A helical minibinder against a bacterial SEL1 repeat protein

The binder covers a surface formed by several helices and a short loop of its target, a bacterial TPR repeat protein of the SEL1 subfamily. Aromatic and aliphatic side chains mingle there with serines and a few charges.

Target sequence: MAVEAMERAWNLETVPESSREAMAHAYLMAARAGRMEAMTNVALHLEHGDGIRQDVPEAMRWMRKAAGLGDDVAAFNLALCYEKGKGPSGRPNLRLAERWYRRSLALGFPPARANLATVLAKSPRGARMKEAIALFLADVRRGDLKNLRYVAECFELGRGVRKNLKRAIQLYKQAAEAGDAGAQCVLGWMCLGGVGGPVDLLGAFKWYQLSAKQGDASALYSLGGMYLDGEGAPKSKARAIQCFKKAAEQGHAKSMASLKALGVEV

Starting binder sequence: MTAWEALRRVLESSDLTEEERRALEILYRALATREGISLMEQHETHQYFIDARYKSSPEEAKAILVERALVFAESR

The two are predicted to dock like this:
């Protein structure tokens, strides 16, 4: 029953022209027959209305059942639902989100660590921020620098830790050197604005250029401004327009306005 | 003209409402001291200065800086 239903669902997935409806119903049958793997899959189909009528409450019941059987991804997805206000109240339930993110992490799903830290960071008056930062730093120590810029922001602003601009700057530099476009943009501003040292126009240009190369619209706009003023590079209206066009392609409003002001069709 | 000089000149304008003047004073003080304003908020404010620099009229440039100040002060 459960094995046969899983085999049917699997066969439908391997045929590219298979109906999404047939796939969703095969997973539903397999889930009803007790296959844990199908429970997570049918929950996703139900949550998004993919091949089956959307039913978020039923999706969450399947996620809870799979999580109870040890499915770490189901626990993670259930926590996401609570965080996004998809539960019965229709409002975010950060307490239940925290509980299920902790369960997901305990079941061996490392991505839940950053989500747990984010939920803890939303606690009133920053009461849980110290734990949130410890979780982010645990990822950093494992070489996952994805959240290092956020930790830098916490030290910059004194969120759950004592404000420490020098440490924030060191962490921003580490994140920027690891390729974080947002951190590169922050360093660009620090150099341009003389934060943590004297004004460094060449440094600002280099950091903005690295961030802009990754498509960061804010960096593209600031880099364009530097070209207009000849800051850190020879003055070039043409290169500024190129920067603004790239940012405008992403819907960046100030870049569209600057192109219009420069007489360029957008 | 520096972003500081531009903001100071707008603040010295005689045609500001009380709300606009208060908002500009809040932003000016935050930028001058770098207290109560994040690095990204400073960067965003600089982008408003870029936008204002290339407006065709002084009134449009002033409006952009007043707009930024009102948004910044409201989020406090």

The binder has 76 residues and meets the target mainly through its third helix; all residues numbered above 76 belong to the target. Each step is compared with the parent sequence, the best design up to that point. All structures and binding effects are computed, and would need experiments to confirm them.

The first step changes Arg34 to Met and Leu39 to Met. Arg34, in a loop, hydrogen bonds to the target's Gly193 backbone and touches Val195. Leu39, in the third helix, nestles among Glu156, Tyr172, Val186, Trp189, Met190 and Val195. Checked in silico, the pair looks like a large downgrade. No reliable pose emerges. Methionine cannot replace arginine's hydrogen bond, but either edit could be responsible.

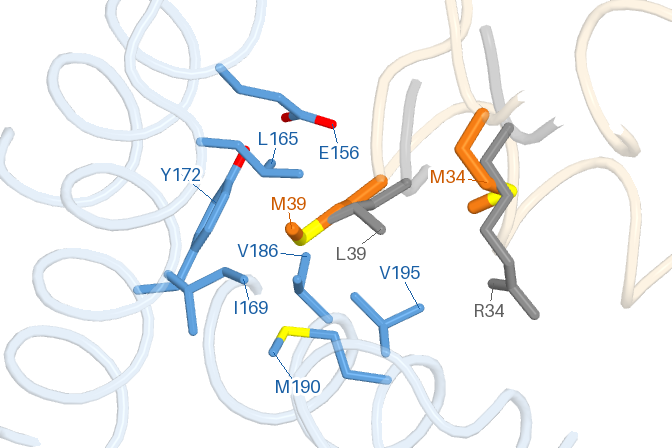
Leu39 to Met and Arg34 to Met, with old side chains gray, new ones orange and target residues, including Glu156, Tyr172 and Val195, blue. Throughout, dashed lines are the polar contacts of just the one model drawn; only those that persist from model to model count as bonds in the text.

The next step changes Gln47 to Leu. This third-helix glutamine hydrogen bonds to Ser222 and the Ser218 backbone, and rests against Tyr221 and Lys254. Introducing leucine sharply decreases predicted affinity. The binder's placement becomes uncertain, perhaps because a branched, nonpolar side chain fits poorly beside the serines.

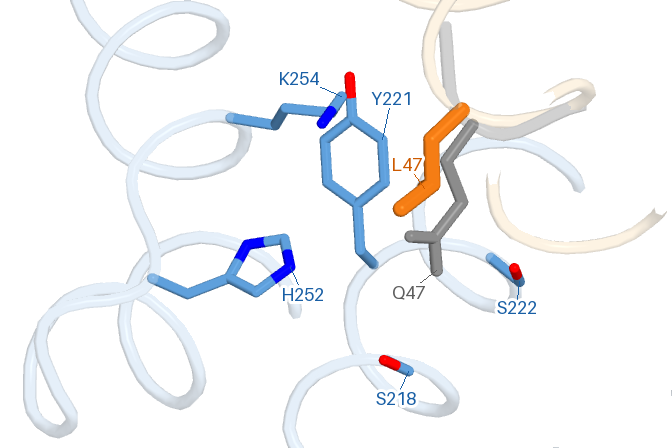
Gln47 to Leu, laid onto the parent's pose near target Ser218, Tyr221 and Ser222.

Leu39 to Pro comes with Tyr54 to Arg. Besides filling its pocket, Leu39 makes a backbone hydrogen bond to Glu156, while Tyr54, at the helix's far end, touches Leu228 and hydrogen bonds to Asp229. From what the model says, these edits likely diminish binding greatly. There is no trustworthy pose, though proline lacks a backbone amide hydrogen and arginine may be a poor partner for Leu228.

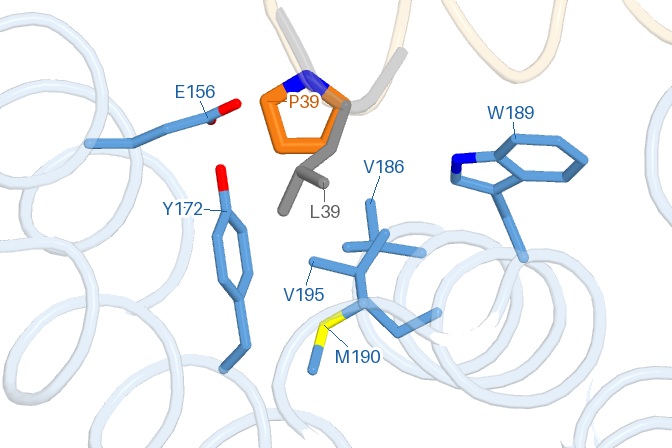
Leu39 to Pro, laid onto the parent's pose near target Glu156, Tyr172 and Met190.

Arg53 to Gln alters a third-helix residue that forms a salt bridge with the target's Asp229. In this mutant, predicted binding is much diminished. The complex cannot be modelled with confidence, and the loss of charge pairing is a plausible cause.

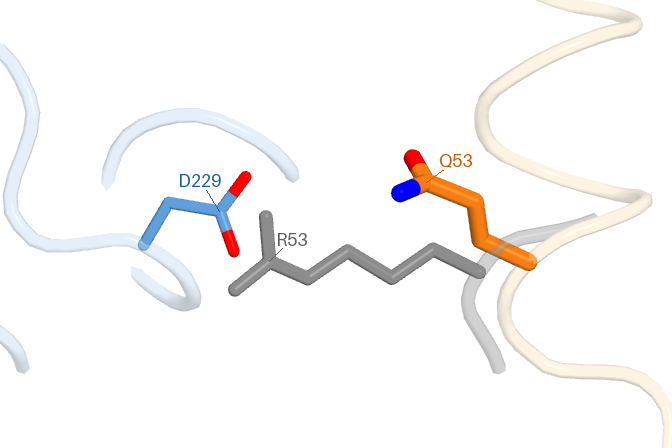
Arg53 to Gln, with target Asp229.

Asp51 to Glu lengthens a third-helix residue that leans on Lys254 and hydrogen bonds through its backbone to Tyr221. Modelled in complex with the target, the variant is seemingly a far stronger binder. Glu51 keeps both contacts, while the binder's His43 and Gln47 each gain a hydrogen bond to Ser218. The longer acid may let the helix settle more favorably. The edit joins the parent sequence.

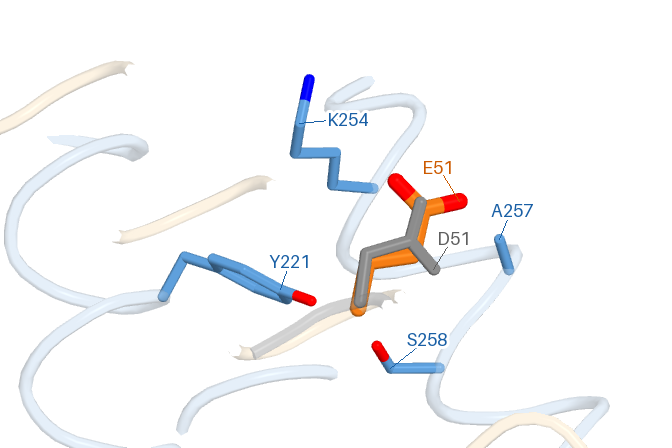
Asp51 to Glu, with target Tyr221, Lys254, Ala257 and Ser258.

Next come Arg53 to Lys and Lys55 to Ala. Arg53 pairs with Asp229, and Lys55, in the following loop, only grazes Ala257. Checked in silico, this looks like an upgrade, and both edits are carried forward. Lys53 keeps the salt bridge, Ala55 brushes Ala261, and His43 trades a hydrogen bond to Ser218 for one to Ser222. Lysine apparently supplies the needed charge, but neither edit can be credited alone.

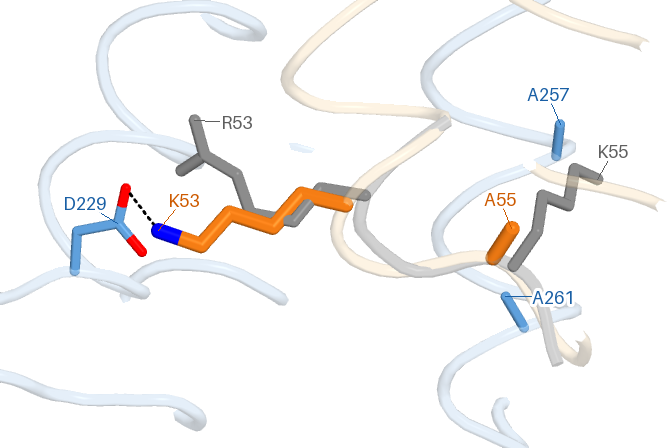
Arg53 to Lys and Lys55 to Ala, with target Asp229, Ala257 and Ala261.

Leu39 to Gln is paired with Ile50 to Gly. Leu39 occupies its largely nonpolar pocket, and Ile50, further along the helix, lies against Tyr221 and Gly225. Introducing both greatly decreases computed affinity and leaves no dependable pose. Glutamine may be too polar for the pocket, while glycine removes packing surface and may loosen the helix.

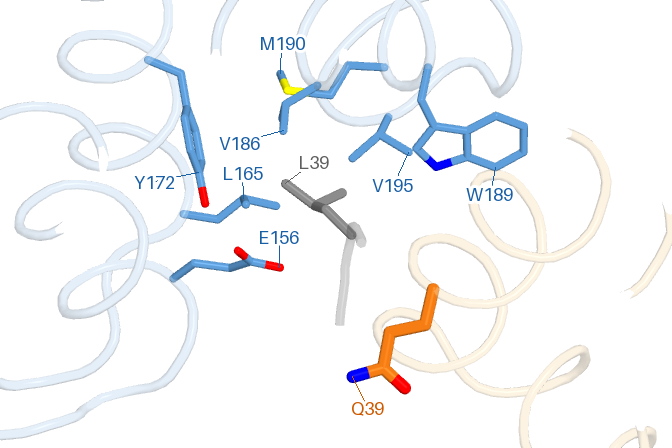
Leu39 to Gln, laid onto the parent's pose near target Tyr172, Val186 and Met190.

Ser38 to Asn changes the loop residue just before the third helix, which lightly touches Glu156 and Leu157. The model says this likely weakens binding a great deal. Asn38 rests against Leu157, and the contacts do not explain the loss.

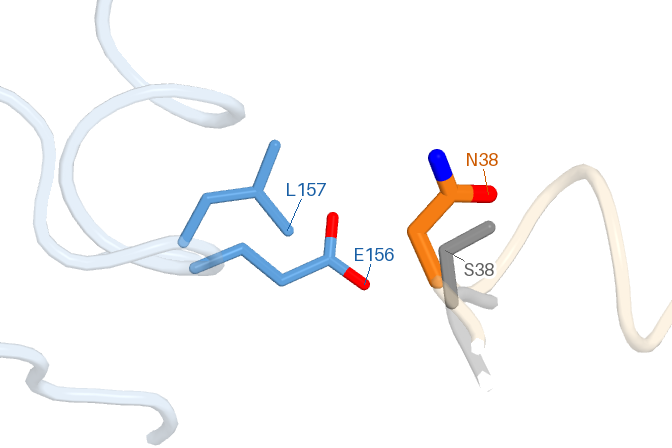
Ser38 to Asn, with target Glu156 and Leu157.

Another step combines Gln42 to Leu with Tyr54 to Arg. Gln42, in the third helix, lies against Trp189 and hydrogen bonds to it; Tyr54 meets Leu228 and Asp229. The mutant's predicted binding is greatly diminished, and its placement is uncertain. Both variants carrying Arg54 fare badly, which casts suspicion on it, although neither isolates it.

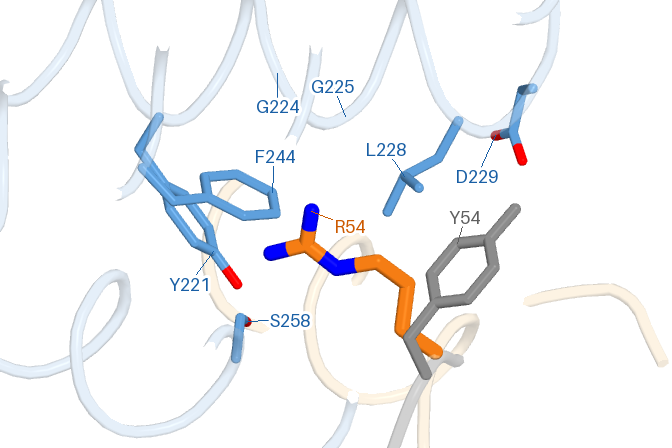
Tyr54 to Arg, laid onto the parent's pose near target Leu228, Asp229 and Phe244.

Gln47 to Asp replaces the side chain that now hydrogen bonds to both Ser218 and Ser222. Modelled with the target, this variant is seemingly a far weaker binder. No convincing pose is found, possibly because partly burying a negative charge here is costly.

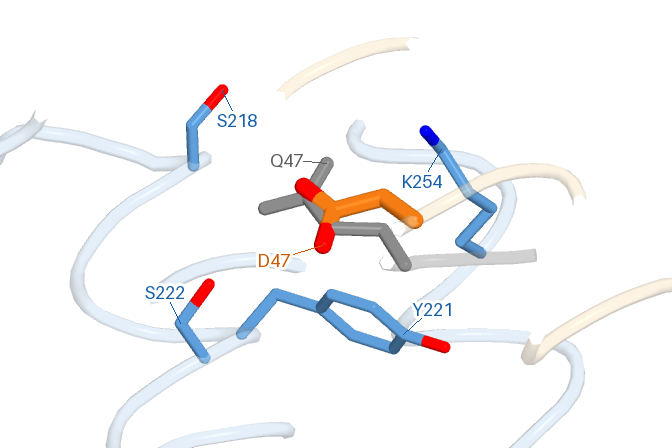
Gln47 to Asp, with target Ser218, Tyr221, Ser222 and Lys254.

Gln42 to Leu now accompanies His46 to Tyr, one helical turn away. Both original residues touch Trp189, and His46 also reaches Leu192. In silico, the combination looks like a large downgrade. Leu42 still touches Trp189 but loses the hydrogen bond, Tyr46 adds contact with Ser222, and Arg34 loses its bond to Gly193. The missing hydrogen bonds may outweigh the extra packing.

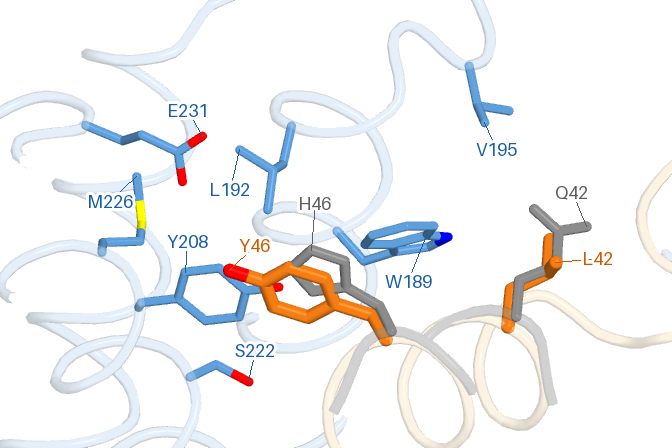
His46 to Tyr and Gln42 to Leu, with target Trp189, Leu192 and Ser222.

The following step changes Trp4 to Leu and Tyr54 to Leu. Trp4, in the first helix, has no lasting target contact, while Tyr54 touches Leu228 and bonds to Asp229. Introducing the two leucines increases predicted affinity, and both enter the parent sequence. Leu54 gives up the hydrogen bond but contacts Ser258 and Leu262 as well as Leu228, suggesting a better fit to this mostly nonpolar patch. Leu4 makes no steady contact either, though it could contribute indirectly.

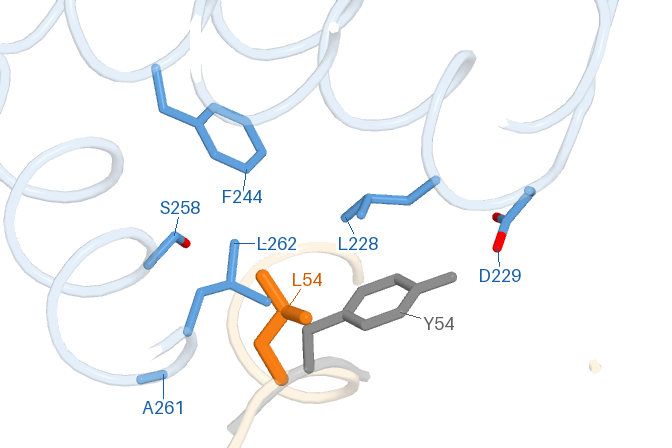
Tyr54 to Leu, with target Leu228, Asp229, Ser258 and Leu262.

His43 to Asn alters a third-helix residue that sits against Trp189 and Tyr208 and hydrogen bonds to Tyr208 and Ser222. From what the model says, the edit likely diminishes binding. Asn43 keeps both hydrogen bonds but loses the packing against Tyr208. New contacts from Leu39 to Trp189 and Met40 to Val186 do not compensate, so the ring itself seems useful.

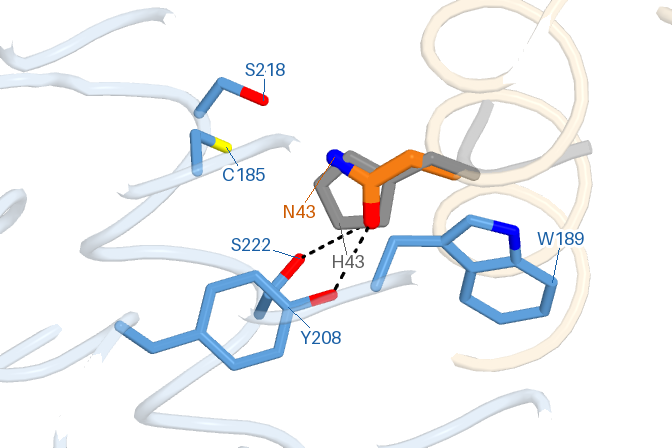
His43 to Asn, with target Trp189, Tyr208 and Ser222.

Gln47 to Ala shortens the side chain that bonds to Ser218 and Ser222. In this mutant, predicted binding is roughly preserved, and the parent sequence stays. Ala47 loses the hydrogen bonds but still touches Tyr221 and Lys254, and His43 gains contact with Ser218. Those bonds therefore seem dispensable, and the trouble with leucine and aspartate more likely lies in their shape or charge.

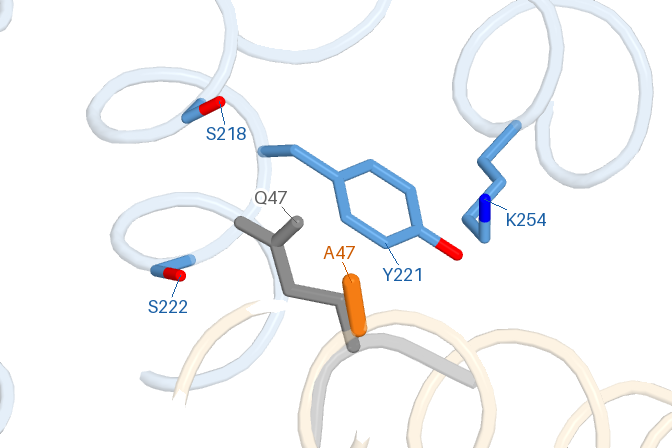
Gln47 to Ala, with target Ser218, Tyr221, Ser222 and Lys254.

Ile50 to Lys and Lys53 to Leu change the residues that respectively cover Tyr221 and Gly225 and pair with Asp229. The modelled variant is seemingly a much weaker binder. Neither new residue holds a steady contact, and the pose shifts, parting Leu39 from Tyr172 and His46 from Leu192 and breaking Gln42's bond to Trp189. Charge and nonpolar bulk probably each end up facing an unsuitable surface.

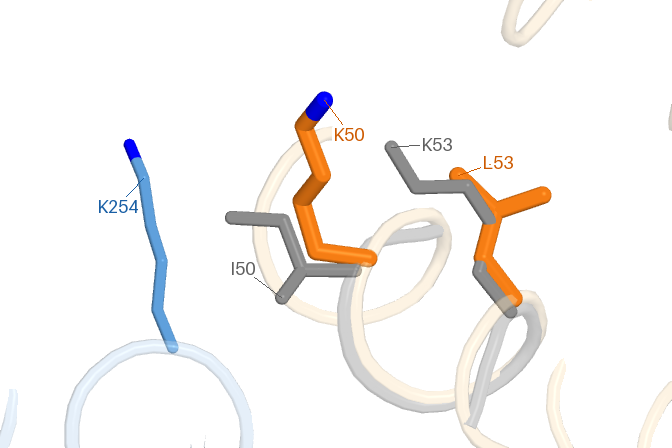
Ile50 to Lys and Lys53 to Leu, with target Lys254 and the parent binder laid onto the new pose.

Leu39 to Phe enlarges the residue lying among Glu156, Tyr172, Met190 and Val195. Checked in silico, it looks like a wash and is not carried forward. Phe39 keeps those contacts and adds Ile169 and Val186, while Met40 also reaches Val186. The pocket appears to accept a ring without rewarding it.

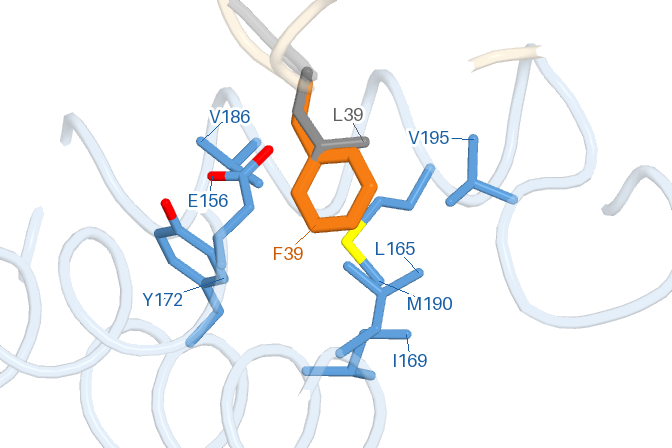
Leu39 to Phe, with target Ile169, Tyr172, Val186 and Met190.

The best design overall carries Trp4 to Leu, Asp51 to Glu, Arg53 to Lys, Tyr54 to Leu and Lys55 to Ala. It is predicted to bind far better than the start, with a confidently modelled interface.

Final binder sequence: MTALEALRRVLESSDLTEEERRALEILYRALATREGISLMEQHETHQYFIEAKLASSPEEAKAILVERALVFAESR

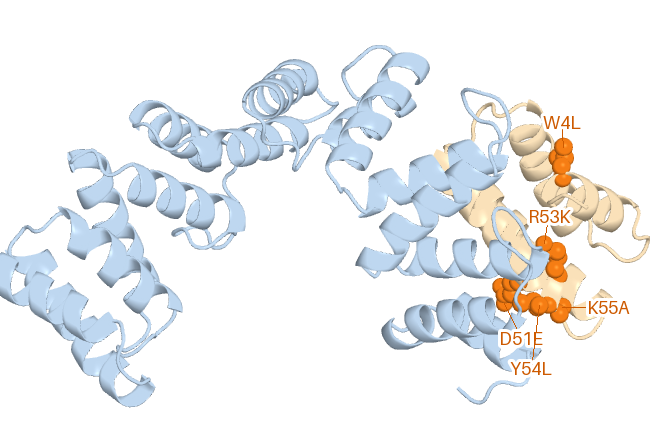
The whole final complex, with the target pale blue, the binder pale orange and side chains that differ from the start as orange spheres.

The predictions favor a binder whose third helix carries the interface, with nonpolar side chains at three sites: leucine or phenylalanine at 39 in the pocket by Tyr172, isoleucine at 50 against Tyr221, and probably leucine at 54 by Leu228 and Leu262. They favor Gln42, His43 and His46 around the target's Trp189, and a positive charge at 53 facing Asp229. Glutamate in place of aspartate at 51 gives the clearest single gain, and position 47 accepts glutamine or alanine.

The predictions argue against leucine or aspartate at 47, asparagine at 38 or 43, and a neutral residue at 53. Less certainly, since these edits come only in pairs, they also disfavor losing Arg34, methionine, proline or glutamine at 39, leucine at 42, tyrosine at 46, glycine or lysine at 50, and arginine at 54.